# A nanobody against a putative Se/S carrier domain

The starting design was a 125-residue nanobody modelled against a putative Se/S carrier protein-like domain-containing protein from Bacillota. Every structure and binding outcome here was computed, not measured in an assay.

Target sequence: MELYIITFKHGSYAVAAYNKLQGYGVRNIRASQTPFSIKGECDMCIKAYGQDTLDIVLDECKGRYPVSNVYQEVNENSRTYYRLLS

Starting nanobody: EVQLQASGGGFVQPGGSLRLSCAASGYDSSIKYMGWFRQAPGKEREFVSAIYTGSSGSTYYADSVKGRFTISRDNSKNTVYLQMNSLRAEDTATYYCAPASRLSELFKPEEAKYWGQGTQVTVSS

Structure prediction before any mutation:
């Protein structure tokens, strides 16, 4: 199952979006600290597990919660890094 | 243009079961959910259940029907089903199916675009 990181213009948007999606009953999402390798300061993001979940999150955020970037977690050769998708 | 046909309603005693069907014809790539709604006389339409049309098939239920109703779909036939068990008098309503392009539309049923014909469900002793 692929892991996606959705970052926001402001961490408060991530929390607000997460709470709304949870209220609708969306599963396979987590509110989490943005990985330090993506952003050198503490901020909140949404982790989405699987492509369908990513699509659901992005659809709900469009026009409501300003998304900055979407990353995919990639695990290669015992290393973890984040590939920018948009 | 998407056409929807809801069917399978009827008369049933409290505690009984019914299975509703919603057959969709046509295609619209923006449609990501198929939802069930209901409206009793003198009441506003309310959300009942929905299913995501993508491969995960995620399902959503109103609290009033959780554990009693089950939504499912047949991918090969573009048909969505609502299995209604343990029916109660308060489930009496006209049931409608409608598509949605995002999940939030399901919680504002007045904003749904494609309302098909309804099917009457009456639960009475």
């Amino acid at each position: 199952m692929e892991l996606y990181i959705i970052t926001f213009k402001h961490g408060s948007y991530a929390v607000a979006a997460y709470n709304k999606l949870q209220g609708y009953g969306v599963r396979n999402i987590r509110a989490s600290q943005t990985p330090f390798s993506i952003k050198g300061e503490c901020d909140m993001c949404i982790k989405a597990y699987g492509q369908d979940t990513l699509d659901i999150v992005l659809d709900e955020c469009k026009g409501r919660y300003p998304v900055s970037n979407v990353y995919q977690e990639v695990n290669e050769n015992s290393r973890t890094y984040y590939r920018l998708l948009s | 243009e998407v056409q929807l046909q809801a069917s399978g309603g009827g008369f049933v005693q409290p505690g009984g079961s019914l299975r509703l069907s919603c057959a969709a014809s046509g295609y619209d790539s923006s449609i990501k959910y198929m939802g069930w709604f209901r409206q009793a006389p003198g009441k506003e339409r309310e959300f009942v259940s929905a299913i995501y049309t993508g491969s995960s098939g995620s399902t959503y239920y109103a609290d009033s029907v959780k554990g009693r109703f089950t939504i499912s779909r047949d991918n090969s036939k573009n048909t969505v089903y609502l299995q209604m068990n343990s029916l109660r008098a308060e489930d009496t309503a006209t049931y409608y199916c409608a598509p949605a392009s995002r999940l939030s539309e399901l919680f504002k049923p007045e904003e749904a675009k494609y309302w098909g014909q309804g099917t009457q469900v009456t639960v009475s002793s």

Numbering runs sequentially along each chain, without an antibody scheme. Residues are the nanobody's unless marked as the target's.

The nanobody sat on a largely helical, acidic surface. CDR2 gripped target Asp52, Lys32 in CDR1 formed a salt bridge with target Asp59, and framework Tyr60 lay against target Gly25 and Val26. CDR3 covered target Tyr24 and Glu60.

## The loops around target Ile56

The first variant combined Tyr33 to Asp, Gly54 to Arg and Leu103 to Lys. Tyr33 and Gly54 had grazed target Ile56 and Asp52 respectively, while Leu103 had packed against target Tyr24 and Glu60. With these swapped in, the nanobody ended up a far weaker predicted binder. No reliable pose emerged, possibly because charges had landed beside nonpolar surface.

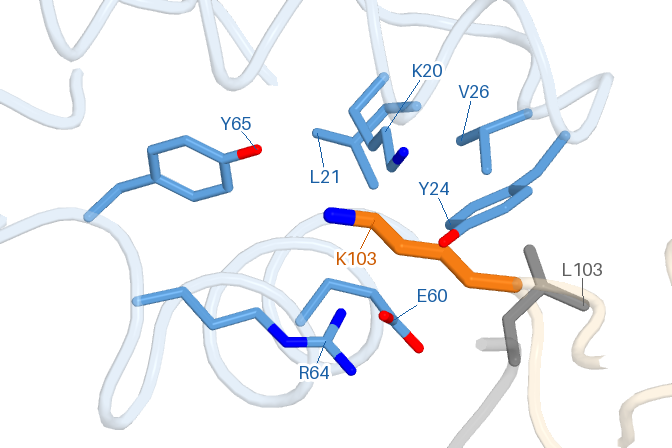
Leu103 to Lys overlaid on the earlier pose near target Tyr24 and Glu60, with the old side chain gray, the new one orange and target residues blue. Only one of the repeated predictions is pictured each time, with dashes for its possible hydrogen bonds; only those that persist from model to model count as bonds in the text.

Next came Tyr33 to Phe, beside target Ile56, with Lys108 to His, where lysine had made no lasting contact. Predicted affinity went up, making this the running best. Phe33 and Leu103 now packed against target Ile56, Arg102 met target Arg64, and His108 brushed target Tyr24. Snugger nonpolar packing or one less positive charge could have been responsible.

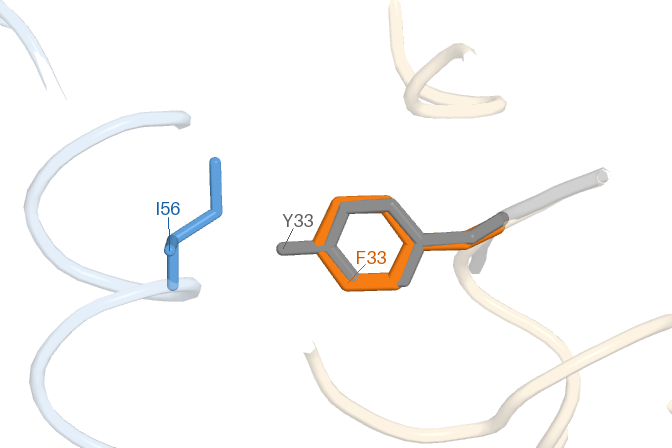
Tyr33 to Phe beside target Ile56.

Phe33 to Tyr, at that Ile56 contact, was paired with Ser101 to Arg, where serine had skimmed target Asp59. The change hurt predicted binding. Arg101 formed no salt bridge, Tyr33 only grazed target Ile56, and Leu103 stopped packing there, so the added charge apparently bought nothing.

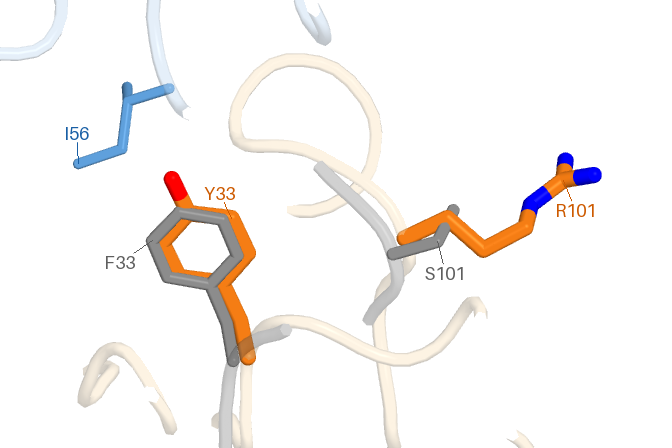
Phe33 to Tyr and Ser101 to Arg, with target Ile56.

Phe33 to Tyr and Ser101 to Arg were tried again with Ala112 to Ile, at a position without steady target contact. The result was a weaker predicted binder than the running best. Ile112 found no partner, packing on target Ile56 loosened again, and Arg102 stopped packing against target Arg64.

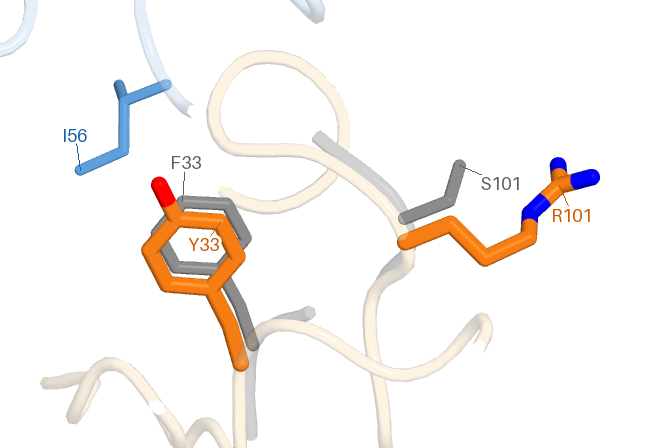
Phe33 to Tyr and Ser101 to Arg near target Ile56.

Phe33 to Trp enlarged the ring on target Ile56, while Ser56 to His replaced a serine whose backbone and side chain both hydrogen-bonded to target Asp52. Predicted affinity went down. Trp33 kept its packing, but His56 made neither bond and Ser55 lost its side-chain bond to that aspartate. The bulkier histidine probably disturbed the turn.

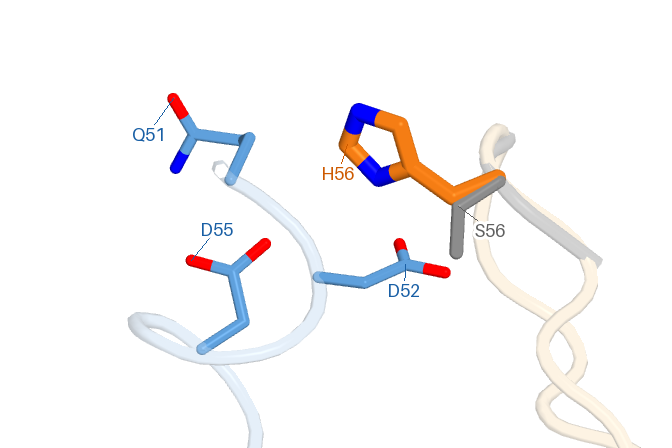
Ser56 to His near target Asp52 and Asp55, with the old binder overlaid on the new pose.

## CDR3 and the flanking contacts

Leu103 to Gly and Phe107 to Tyr altered two residues resting on target Tyr24, with Leu103 also touching target Ile56 and Glu60. The change badly hurt predicted binding and left no trustworthy pose. Glycine would remove a central nonpolar side chain and loosen the loop, though the tyrosine may have contributed.

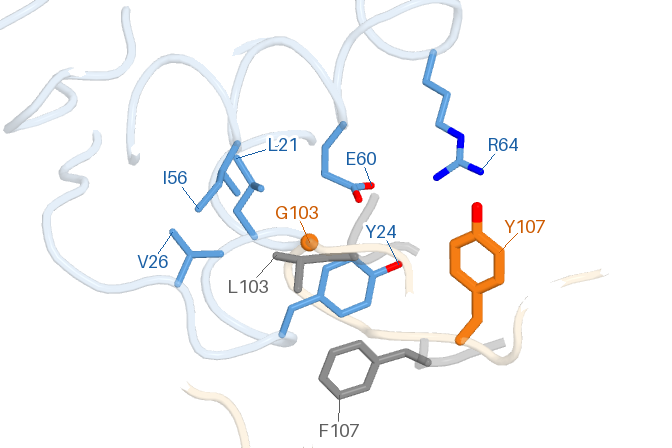
Leu103 to Gly and Phe107 to Tyr overlaid on the earlier pose near target Tyr24, Ile56 and Glu60.

Lys32 to Arg, Ser104 to Trp and Glu111 to Gln came together. Lys32 had paired with target Asp59, Ser104 had touched target Tyr24 and hydrogen-bonded to target Glu60 and Arg64, and Glu111 had grazed that arginine. The nanobody ended up a weaker predicted binder. Arg32 kept the salt bridge and Gln111 lost contact. Trp104 lay against target Arg64 and kept the backbone bond, but the serine's side-chain bonds vanished, along with Phe33 and Leu103 packing on target Ile56. Bulk seemed a poor replacement for the hydroxyl.

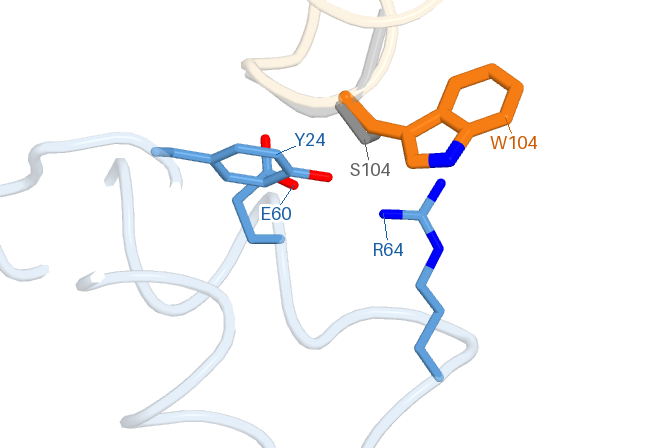
Ser104 to Trp among target Tyr24, Glu60 and Arg64.

Ser56 to Ala removed a hydroxyl bonded to target Asp52, and Phe107 to Val removed a ring from target Tyr24. Predicted affinity fell steeply. Both replacements still touched their partners, but Ala56 kept only its backbone bond, Ser55 lost both bonds to the aspartate, and Leu103 left target Ile56. Two anchors had probably weakened at once.

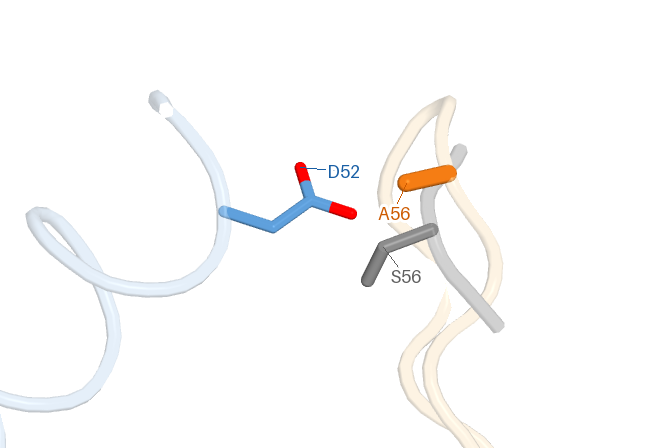
Ser56 to Ala beside target Asp52.

Tyr52 to Ile replaced a ring lying across target Asp52 and Ile56. It came with Leu103 to Tyr and Ser104 to Lys, both contacting target Tyr24 and Glu60. The change was very damaging to predicted binding. Without a dependable pose, crowding in CDR3 and loss of the ring both remained plausible causes.

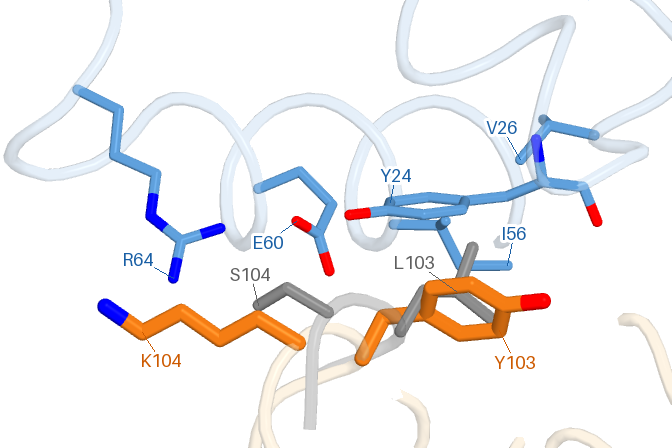
Leu103 to Tyr and Ser104 to Lys overlaid on the earlier pose near target Tyr24 and Glu60.

## Position 33 and the interface rim

Phe33 to Tyr, on target Ile56, was combined with Ser101 to Pro and His108 to Lys, whose old residues had brushed target Asp59 and Tyr24 respectively. This gave a far weaker predicted binder. Pro101 made no steady contact, Lys108 sat near the like-charged target Arg64, and packing on target Ile56 and Arg64 receded. Since Tyr33 and Lys108 simply restored the starting residues, proline may have strained the loop.

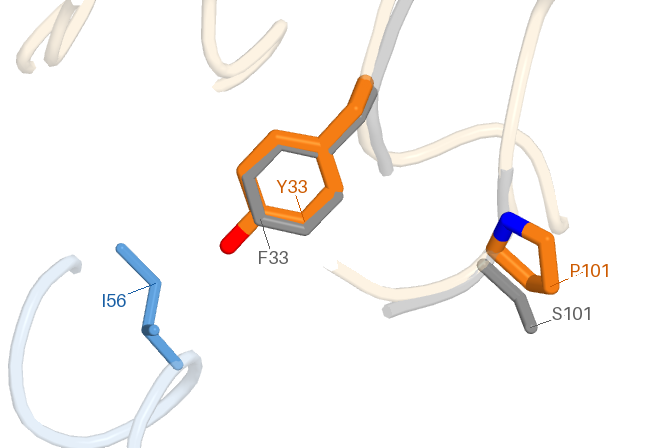
Phe33 to Tyr and Ser101 to Pro, with target Ile56.

Another variant joined Phe33 to Tyr, again at target Ile56, with Thr53 to Leu and Ala100 to Gly, two positions lacking steady target contact. Predicted affinity rose, and all three were carried into the new running best. The contacts did not explain it: Leu53 and Gly100 gained none, Tyr33 only skimmed target Ile56, and Leu103 and Arg102 stopped packing on target Ile56 and Arg64 respectively. An indirect effect on loop shape was possible.

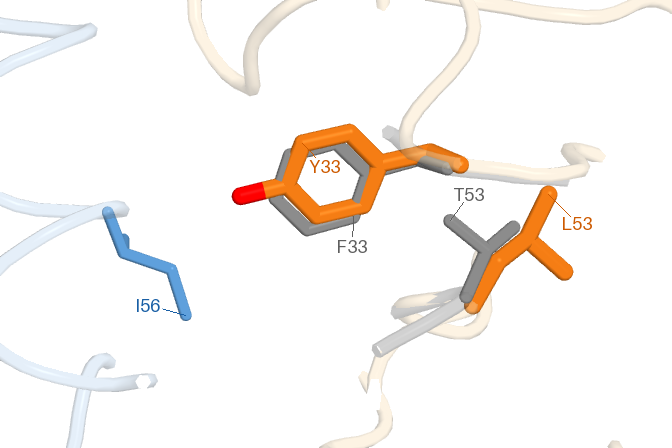
Phe33 to Tyr and Thr53 to Leu, with target Ile56.

## The aromatic contacts and their neighbors

Ser104 to Asp and Phe107 to Leu changed two residues on target Tyr24, the serine also bonding to target Glu60. The change hurt predicted binding severely. Both still packed on the tyrosine, and Asp104 hydrogen-bonded to it, but the side-chain bond to Glu60 was gone. Repulsion between carboxylates and loss of the ring were likely costs.

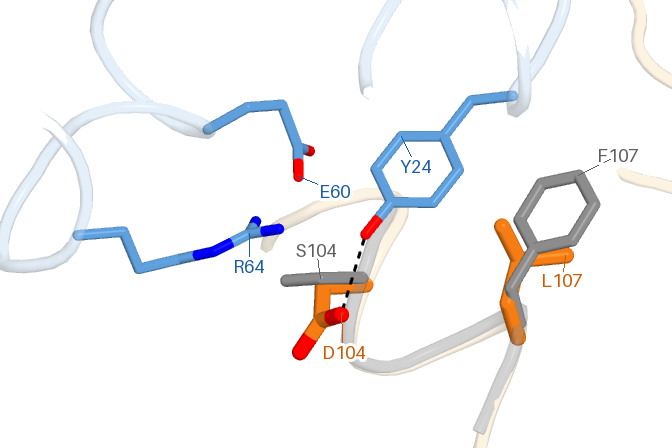
Ser104 to Asp and Phe107 to Leu among target Tyr24, Glu60 and Arg64.

Tyr33 to Leu and Tyr52 to Asn removed one ring grazing target Ile56 and another packed against target Asp52 and Ile56. The nanobody became a much weaker predicted binder, with no credible pose. A small polar asparagine presumably could not cover the helix as tyrosine had.

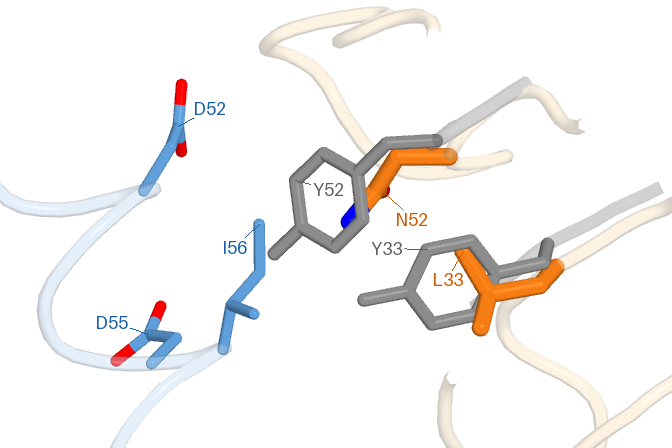
Tyr52 to Asn and Tyr33 to Leu near target Asp52, Asp55 and Ile56.

Tyr33 to Phe and Phe107 to Tyr adjusted the rings beside target Ile56 and Tyr24 respectively. Predicted affinity dropped. Yet Phe33 packed on the isoleucine, and Tyr107 kept its packing while adding a hydrogen bond to the target Tyr24 backbone. The contacts left this unexplained, although a hydroxyl can cost more to strip of water than its bond repays.

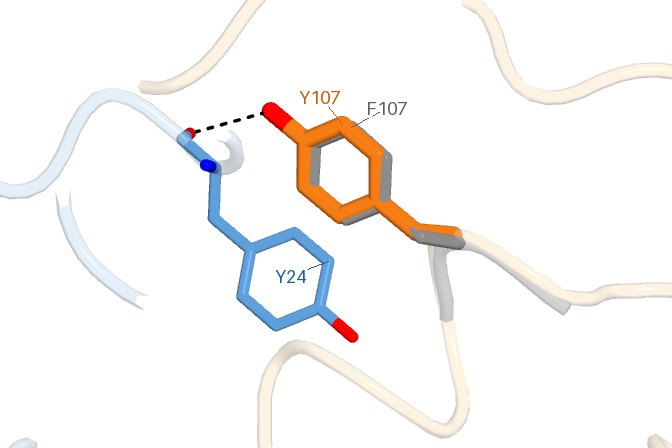
Phe107 to Tyr beside target Tyr24.

Ser56 to Lys, at the hydrogen bonds to target Asp52, accompanied Phe107 to Ile, on target Tyr24. The change greatly hurt predicted binding. Lys56 kept its packing and backbone bond, but lost the side-chain bond and formed no salt bridge. Ile107 still touched the tyrosine, though probably less effectively than a flat ring.

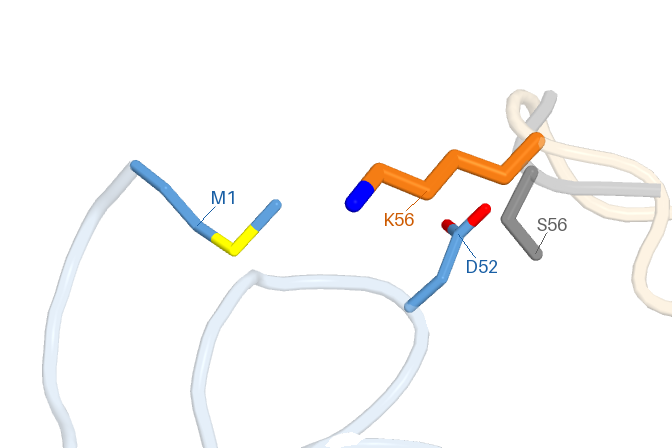
Ser56 to Lys near target Met1 and Asp52.

Tyr52 to Val and Phe107 to Arg replaced the ring across target Asp52 and Ile56 and the ring on target Tyr24. The outcome was a far weaker predicted binder with no reliable pose. Losing aromatic packing at both sites was the likely reason, though their shares could not be separated.

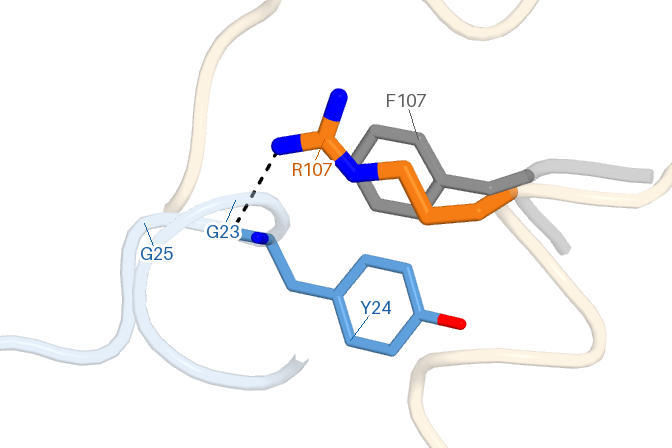
Phe107 to Arg overlooking target Gly23, Tyr24 and Gly25.

Arg102 to Trp, Leu103 to Pro and Ser104 to Gln rewrote the middle of CDR3. Arg102 had hydrogen-bonded to the backbone of target Asp59 and Lys62, while the other two had packed on target Tyr24 and bonded to target Glu60. Predicted affinity plunged, and no convincing pose remained. Proline lacks a backbone NH and tryptophan cannot mimic arginine's multiple donors, so the bonding network probably collapsed.

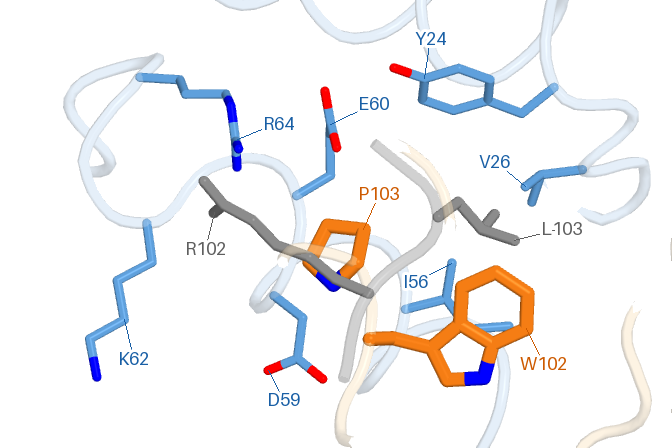
Arg102 to Trp and Leu103 to Pro near target Tyr24, Asp59, Glu60 and Lys62.

## What this target wants from a binder

The overall best carried Thr53 to Leu, Ala100 to Gly and Lys108 to His. It was predicted to bind far better than the start, with a moderately confident interface.

Best design: EVQLQASGGGFVQPGGSLRLSCAASGYDSSIKYMGWFRQAPGKEREFVSAIYLGSSGSTYYADSVKGRFTISRDNSKNTVYLQMNSLRAEDTATYYCAPGSRLSELFHPEEAKYWGQGTQVTVSS

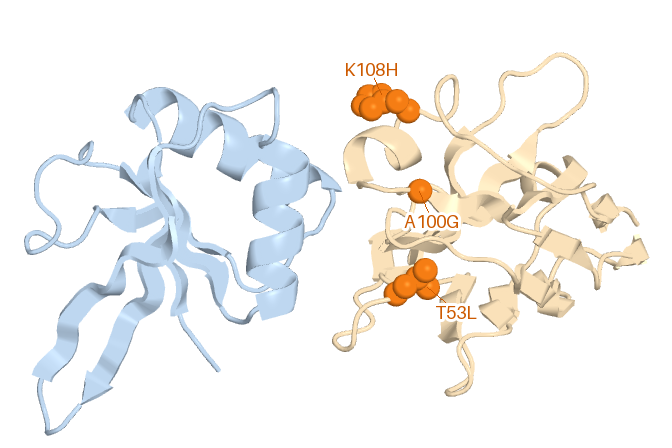
The whole complex, with the target pale blue, the nanobody pale orange and side chains differing from the start as orange spheres.

The predictions favored preserving the original anchors. Target Asp52 suited small hydroxyl donors at Ser55 and Ser56, with the Tyr52 ring extending onto target Ile56. Target Asp59 paired with a positive residue at position 32, Tyr60 covered target Gly25 and Val26, and Arg102 bonded to the target backbone. Around target Tyr24 and Glu60, the favored set was nonpolar Leu103, small polar Ser104 and aromatic Phe107. Both tyrosine and phenylalanine appeared at position 33 in improved designs.

The predictions disfavored variants that removed the rings at 52 or 107, replaced Leu103, put bulk or charge at 56 or 104, or placed arginine or proline at 101. Every variant had several substitutions, so these preferences remain inferences. Extra contacts did not reliably raise predicted affinity, and the retained substitutions all lay outside the main anchors.